Researcher: The target is a Roadblock/LAMTOR2 domain-containing protein from Halobacteriales.

Target sequence: MDDRIETLVDLLESQAGDGLRGVFYGDFRERDYAIAHASEDALEGYEPGHVDEVVDEVVLDVLSADRKEALHDPVGPLRCTVEVYDDGVNVIVLGYEDAPTIFVGLDGDVSNVTPVLEAVQETLA

Starting minibinder: SVPMLMKDALVALEIMIRRAEDPDEKALLEELYAAVKKTYEESGDENALINDYIGDPTIRLAYKMVDNHFRKRVGLPLYPV

Folding the sequences together gives this model.
């Protein structure tokens, strides 16, 4: 797992450069996650405990996913949520057995979304 | 009702407690948490469903409040509580 995550981070860094802010992965339901990457600028922009609040939001998304899946039953399990802000993009990837949740924080360049999804599929599939 | 693991309900309740600004709401959530945790521990089943214990009014309220939190996030109508 760690070797594949290191490969993922290297690939994301090559694609997004300074636009890659963070990569967290693991079992967020159990709060058993690791920080695979965190840029210096991202760390400076957050107060103590703010990372915990971001993680809490991801946890709630994971726990509520069954209700979203029920709404859209014909299309199958939820595999990805994307949050686009003026100055940031969060990509939350779900459903990989070895890393049930992968959180990727990016700058505001939405063109990075598809490459993130492809990179995760190539390294963890 | 949508199945919900007791351990997932406990995780959700922890977050809800941390976010509660109203002291009365916070105290209620803490009471619900304690009841669910006790029931979970007594069940002896890591994968116990809260749905199997909603005959207890306190557990049923915990289920409704947690599920309302999830339903609000996805835009579904809320249970009255």
């Amino acid at each position: 797992m760690d070797d594949r995550i290191e490969t993922l981070v290297d690939l994301l860094e090559s694609q997004a450069g300074d636009g890659l802010r963070g990569v967290f992965y693991g079992d967020f339901r159990e709060r058993d996650y690791a920080i695979a990457h965190a840029s210096e600028d991202a760390l400076e922009g957050y107060e103590p405990g703010h990372v915990d609040e971001v993680v809490d939001e991801v946890v709630l998304d994971v726990l509520s996913a069954d209700r979203k899946e029920a709404l859209h039953d014909p299309v199958g399990p939820l595999r990805c949520t994307v949050e686009v802000y003026d100055d940031g993009v969060n990509v939350i990837v779900l459903g990989y057995e070895d890393a049930p949740t992968i959180f990727v924080g990016l700058d505001g360049d939405v063109s990075n979304v598809t490459p993130v999804l492809e990179a995760v599929q190539e390294t963890l599939a | 009702s949508v199945p919900m693991l007791m351990k997932d309900a406990l995780v959700a309740l922890e977050i809800m407690i941390r976010r509660a600004e109203d002291p009365d709401e916070k105290a209620l959530l803490e009471e619900l948490y304690a009841a669910v945790k006790k029931t979970y521990e007594e069940s002896g089943d890591e994968n116990a469903l809260i749905n199997d214990y909603i005959g207890d009014p306190t557990i049923r309220l915990a289920y409704k409040m947690v599920d309302n939190h999830f339903r609000k996030r996805v835009g579904l109508p809320l249970y009255p509580v």

Modeller: All structures and binding effects here are model predictions, so experiments might show something different.

Researcher: Does M4R/R73T tend to improve or spoil binding, compared with the starting binder?

Modeller: It is predicted to spoil it badly. Originally, binder R73 in helix 3 forms salt bridges with target E57 and D61, hydrogen-bonds to the E57 backbone and rests against L60, while loop residue M4 only grazes target R67. Threonine lacks arginine's reach and charge, but the mutant has no reliable placement to confirm that explanation.

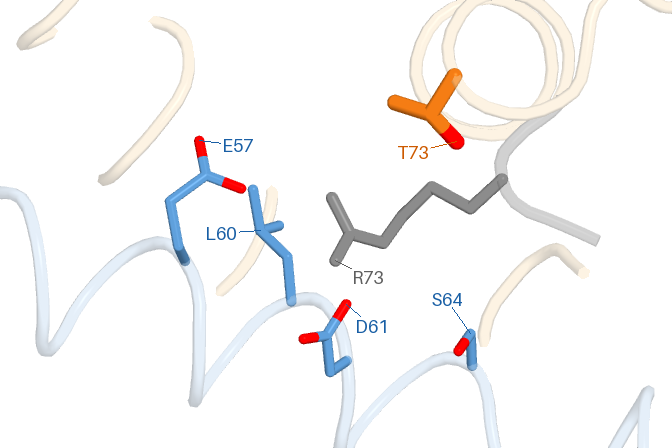
R73T near target E57, L60 and D61, with the old side chain gray, the new one orange and target residues blue. These views use one predicted model apiece and draw its polar contacts as dashes; a bond that most other predictions lack is treated as absent in the text.

Researcher: Does R19H/R73Y undermine what the running best, still the starting binder, does well?

Modeller: Yes, severely, in the prediction. In binder helix 1, H19 trades a salt bridge with target E57 for a hydrogen bond to D56, and Y73 merely leans on target D61. Removing both positive charges probably leaves this acidic stretch poorly matched.

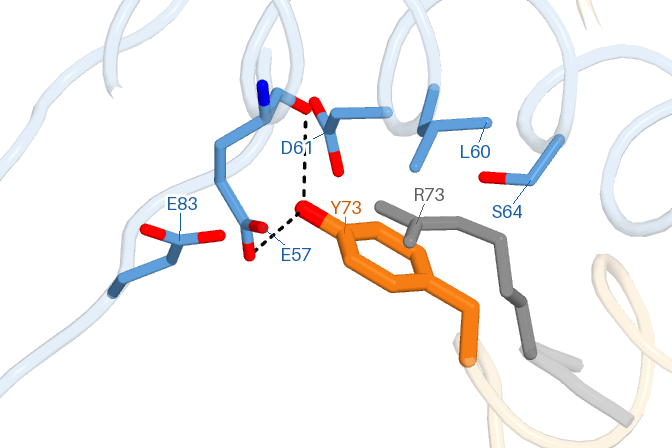
R73Y near target E57, L60 and D61.

Researcher: Weaker or stronger: the binder with K7Q/I15V?

Modeller: Weaker, by prediction. In binder helix 1, neutral Q7 only brushes target E30, where lysine makes a salt bridge. V15, a carbon smaller than isoleucine, still meets target D56 and L60 but no longer V59. Either loss could matter.

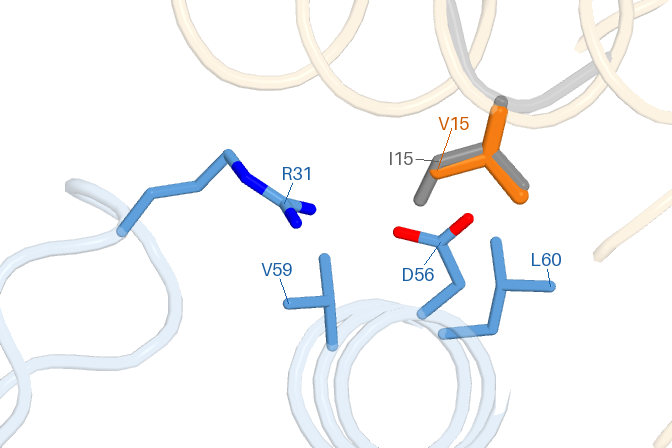
I15V beside target D56, V59 and L60.

Researcher: Does L61K/V74L favour binding or disfavour it?

Modeller: It is expected to disfavour it strongly. In binder helix 3, L61 has no lasting target contact, and V74 sits against target K68. The mutant's binding arrangement is too uncertain for contacts to explain the decline.

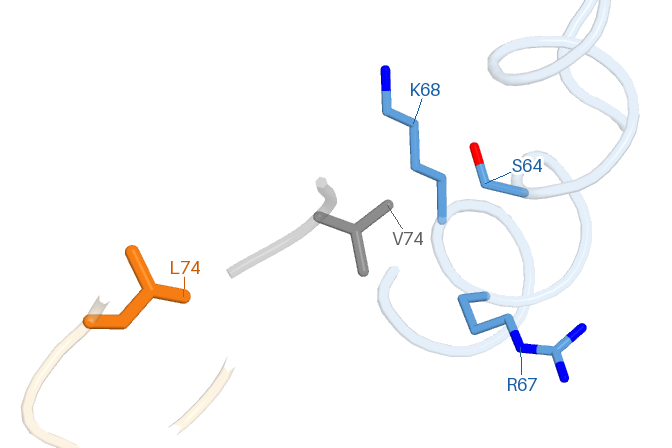
V74L laid onto the earlier design's pose, near target S64, R67 and K68.

Researcher: Can you tell me whether I15H/L76E improves or worsens binding?

Modeller: It worsens predicted binding greatly. Binder I15 normally lies against target D56, V59 and L60, and loop residue L76 against target R67 and L71. Polar replacements plausibly suit those partly greasy surfaces poorly, though no trustworthy pose emerges.

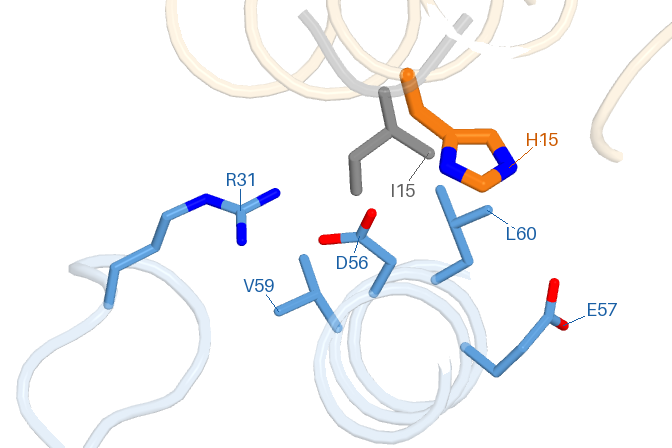
I15H near target D56, V59 and L60.

Researcher: Does K64L/F70L tend to help or harm binding?

Modeller: It seems to do neither in the model. Binder position 64 makes no persistent contact either way. In helix 3, L70 covers target L63, S64 and R67 as phenylalanine does, and adds a backbone hydrogen bond with S64. An aromatic ring appears unnecessary here, but the running best stays unchanged.

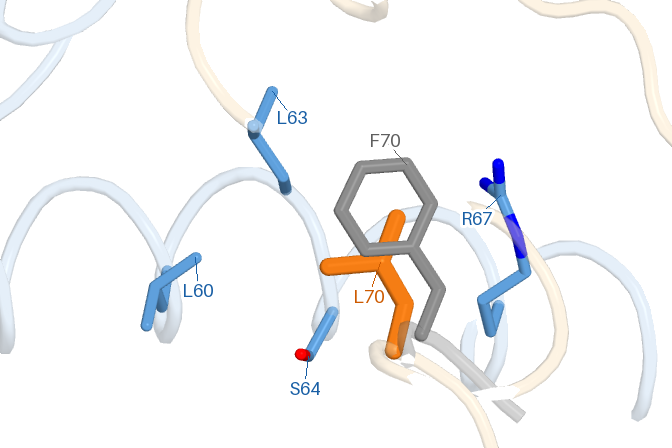
F70L beside target L63, S64 and R67.

Researcher: Does R18H/L76I undermine the running best?

Modeller: No, it is predicted to keep pace. Binder R18, in helix 1, pairs with target D56 but also lies near positively charged R31. Histidine gives up both the attraction and the repulsion, which may cancel. I76 only skims target R67 and L71, with no evident overall cost.

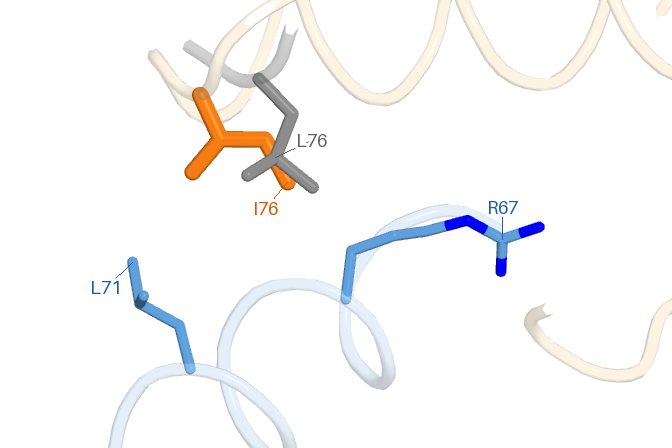
L76I near target R67 and L71.

Researcher: Is the binder weaker or stronger with Y63V/H69N?

Modeller: Neither, as modelled. Both substitutions are in binder helix 3. Position 63 makes no sustained contact before or after, and the smaller N69 retains just a light touch on target L60. The histidine's packing there seems dispensable.

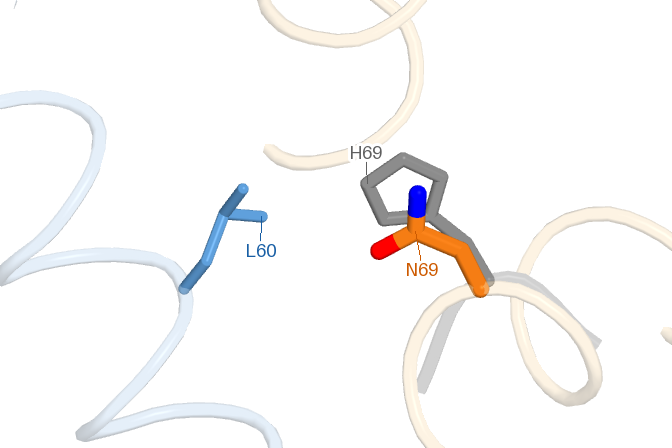
H69N beside target L60.

Researcher: Is K7W/I15W favourable or unfavourable for binding?

Modeller: Very unfavourable, the model predicts. Binder W7 swaps the salt bridge with target E30 for a hydrogen bond to the R29 backbone. W15 hydrogen-bonds to target E57 and keeps L60, but leaves D56 and V59. Although binder D67 gains packing against target R67, binder H69 loses target L60 and binder R73 loses its hydrogen bond to the target E57 backbone. The bulky rings may shift the whole fit.

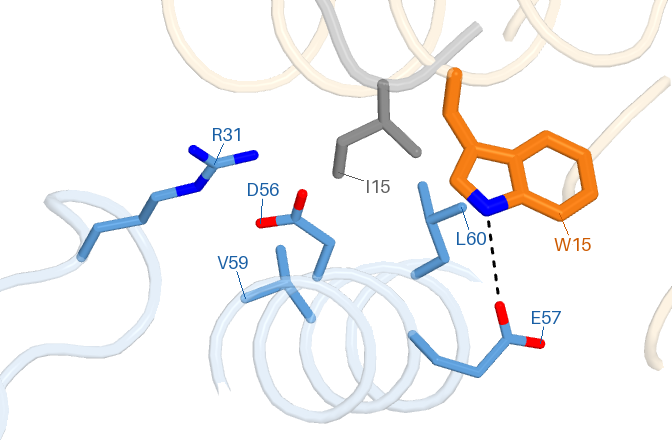
I15W near target D56, E57, V59 and L60.

Researcher: Does K7R/D8E improve or worsen binding?

Modeller: It improves predicted binding, and this mutant becomes the running best. Binder R7 keeps the salt bridge with target E30 and now packs against it too. Its neighbour E8 preserves the salt bridge with target R29 and the contact with L63, despite approaching negatively charged D66. Longer side chains with unchanged charges may reach their partners more comfortably, though the credit cannot be divided.

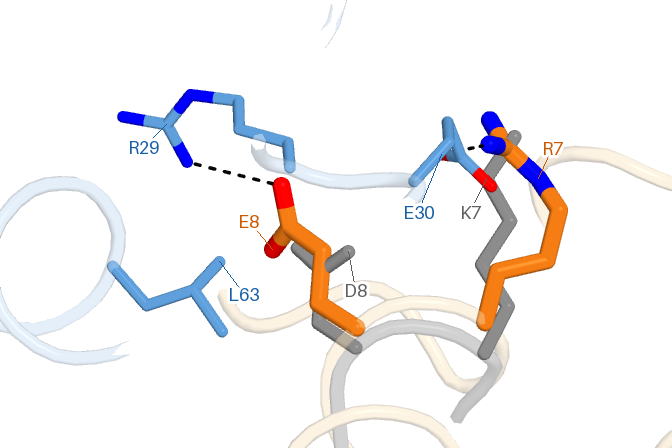
K7R and D8E with target R29, E30 and L63.

Researcher: On that background, does F70L/L76F tend to improve or spoil binding?

Modeller: It is predicted to improve it, so both substitutions join K7R/D8E in the running best. Binder L70 keeps target L63, S64 and R67, adds L60 and forms a backbone hydrogen bond with S64. The broader F76 reaches target K68 as well as R67 and L71, while binder R73 gives up some packing on target S64. F70L is neutral in its earlier pairing, which hints at a contribution from F76, but the two may work together.

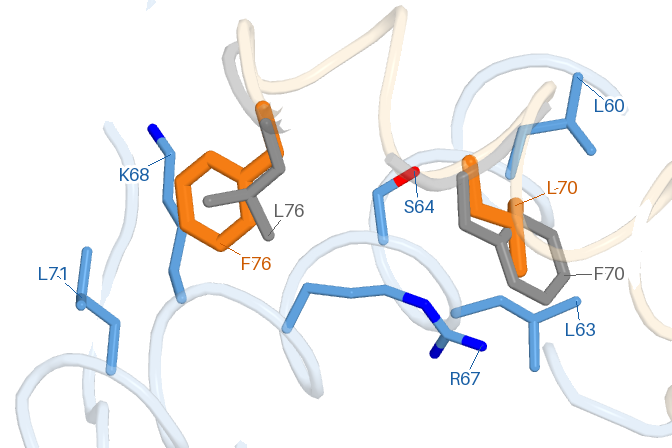
F70L and L76F with target L60, L63, S64, R67, K68 and L71.

Researcher: Does R18K/R73D undermine what this running best does well?

Modeller: Yes, predicted binding drops sharply. Binder K18 behaves like arginine, pairing with target D56 near R31. D73, however, loses the bonds to target E57 and D61 and sets a negative charge beside D61, making it the likelier cause. Binder V11 and L70 also lose packing on target E30 and S64, respectively.

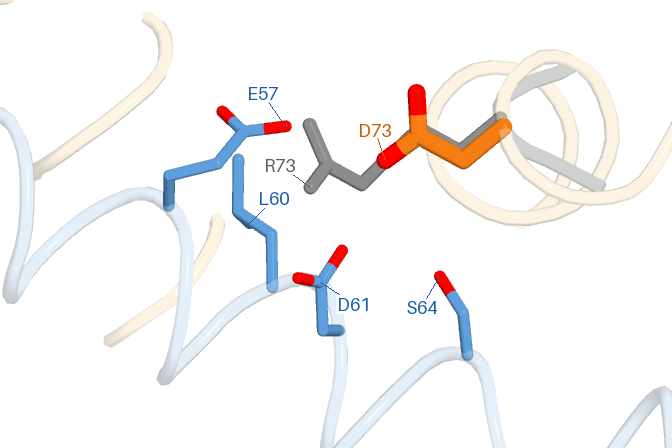
R73D near target E57, L60 and D61.

Researcher: Weaker or stronger with R18M/R73F?

Modeller: Much weaker, in the prediction, and without a dependable pose. Neither hydrophobic replacement can supply the binder arginines' salt bridges to target D56, E57 and D61. Since R18H is tolerated in an earlier mutant, position 73 is the stronger suspect.

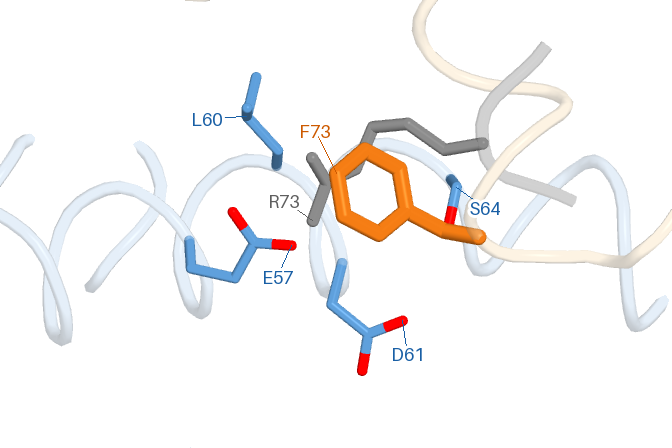
R73F near target E57, L60 and D61.

Researcher: Does E8D/V74L favour binding or disfavour it?

Modeller: It heavily disfavours it, the model suggests. Binder D8 keeps the salt bridge with target R29 and the contact with L63, but stops packing against R29 and lies near acidic D66. L74 meets target S64 and K68, just as valine does. Elsewhere, binder R7 and V11 lose their packing on target E30, and binder L70 its backbone hydrogen bond with target S64, so the fit seems to loosen at both ends.

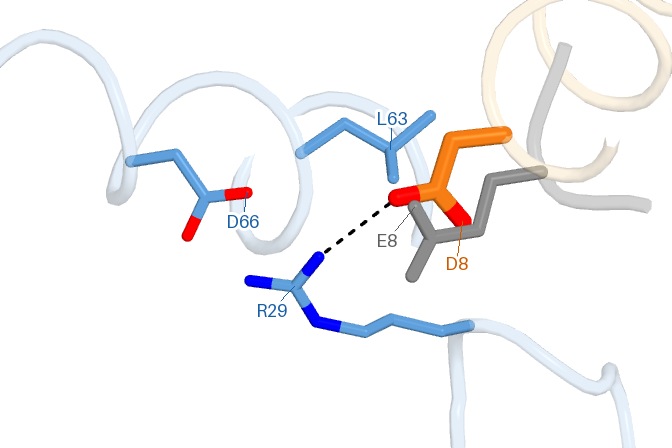
E8D near target R29, L63 and D66.

Researcher: Can you tell me whether L5K/E8D improves or worsens binding?

Modeller: It is expected to worsen it greatly. Binder loop position 5 has no regular target contact as leucine or lysine. D8 again pairs with target R29 near D66, while the packing of binder R7 and V11 on target E30 disappears. That recurrence implicates the shorter acid, although K5 could act indirectly.

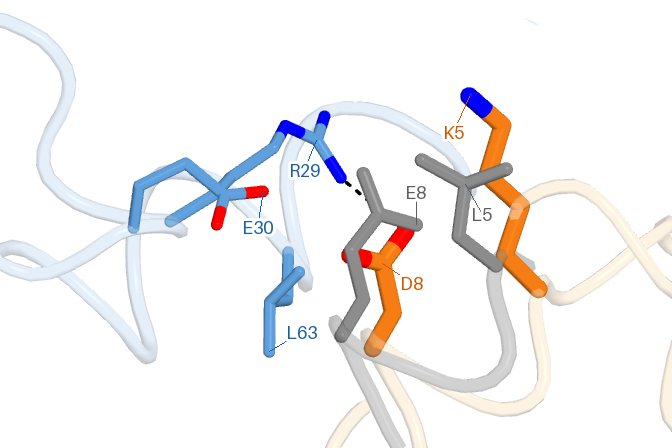
E8D and L5K with target R29, E30 and L63.

Researcher: Does E8D/V74I tend to help or harm binding?

Modeller: It is predicted to harm it, though less than the other E8D mutants. Binder I74 keeps target K68 but loses S64. D8 repeats its pattern, retaining the salt bridge with target R29 while the neighbouring packing on E30 goes. Glutamate's extra length may help seat this end of binder helix 1.

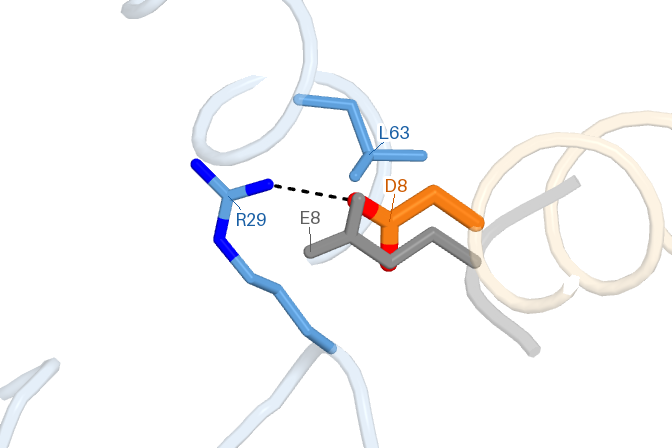
E8D beside target R29 and L63.

Researcher: Does R7L/V74T undermine the running best?

Modeller: Yes, by a wide predicted margin. Leucine cannot replace binder R7's salt bridge with target E30, and threonine puts a hydroxyl where binder V74 nestles against target S64 and K68. Both explanations are tentative, because the model finds no convincing placement.

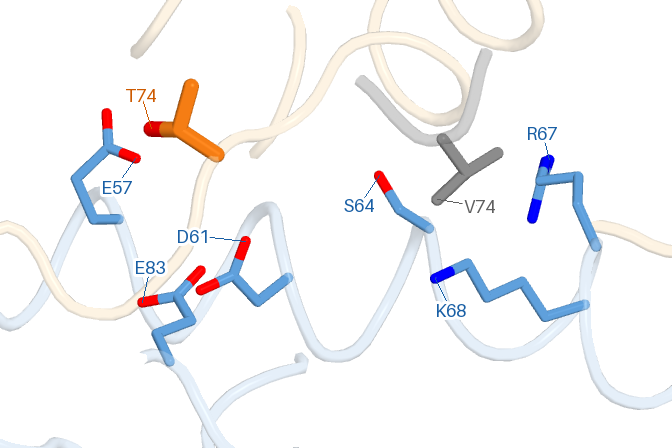
V74T laid onto the earlier design's pose, near target S64, R67 and K68.

Researcher: Weaker or stronger: the binder with V2I/V11I?

Modeller: Neither, by prediction, so it is not carried forward. Binder I2, in the opening loop, still rests on target R67, and I11, in helix 1, on target E30. Both sites seem to accommodate an extra carbon without profiting from it.

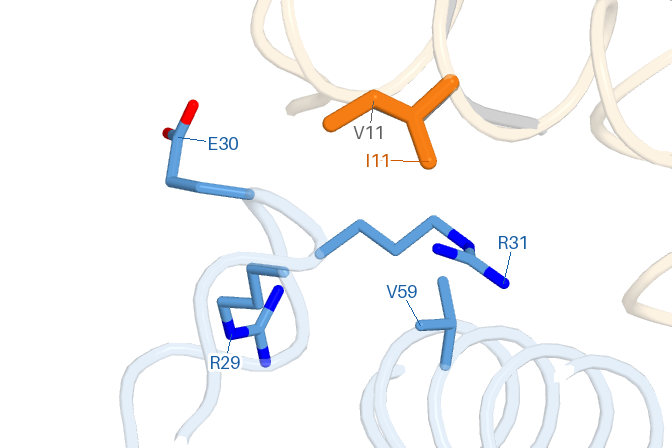
V11I near target R29, E30 and V59.

Researcher: Does E8R/R73V favour binding or disfavour it?

Modeller: It strongly disfavours predicted binding. Binder R8 finds a salt bridge with target E30 and still packs on R29 and L63, but now confronts R29 with a like charge. V73 touches target L60 and S64 without any bonds to E57 or D61. Nonpolar contact apparently does not make up for the lost charge pairing.

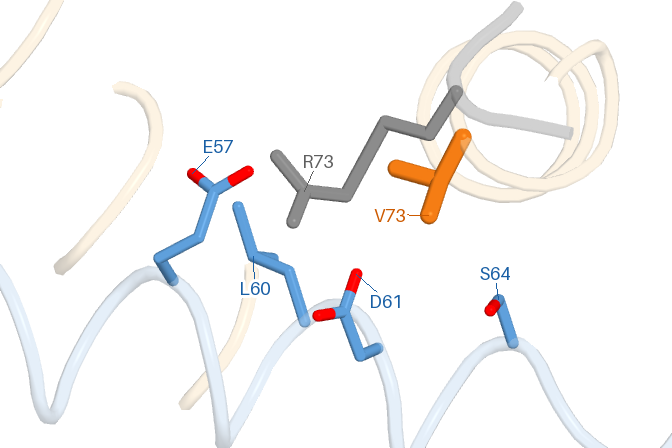
R73V near target E57, L60, D61 and S64.

Researcher: Which design is best overall?

Modeller: The one carrying K7R/D8E/F70L/L76F, which is predicted to bind far better than the starting binder and has a confidently modelled interface.

Final sequence: SVPMLMREALVALEIMIRRAEDPDEKALLEELYAAVKKTYEESGDENALINDYIGDPTIRLAYKMVDNHLRKRVGFPLYPV

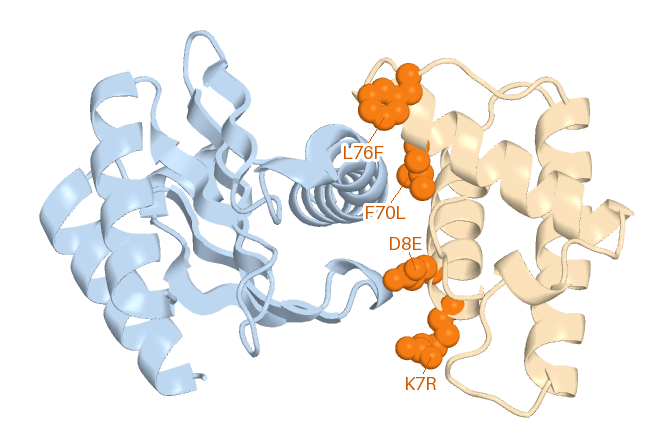
The final complex, with the target pale blue, the binder pale orange and side chains that differ from the start as orange spheres.

Researcher: What does this target want from a binder?

Modeller: The predictions favour matched charges around a hydrophobic centre, with the caveat that every substitution comes paired with another. Binder R73, facing target E57 and D61, has the strongest support, since every mutant replacing it fares far worse. Binder R19 also pairs with target E57. At the other end of helix 1, the preference is for long charged side chains, R7 against target E30 and E8 against target R29.

For packing, the predictions favour binder I15 over target V59 and L60, L70 over target L60 and L63, compact V74 by target S64 and K68, and F76 across target R67, K68 and L71. Binder positions 2, 11, 18 and 69 seem more forgiving. They argue against removing the positive charge at binder position 7 or 73, shortening or reversing the acid at 8, placing large rings at 15, and making 74 or 76 polar.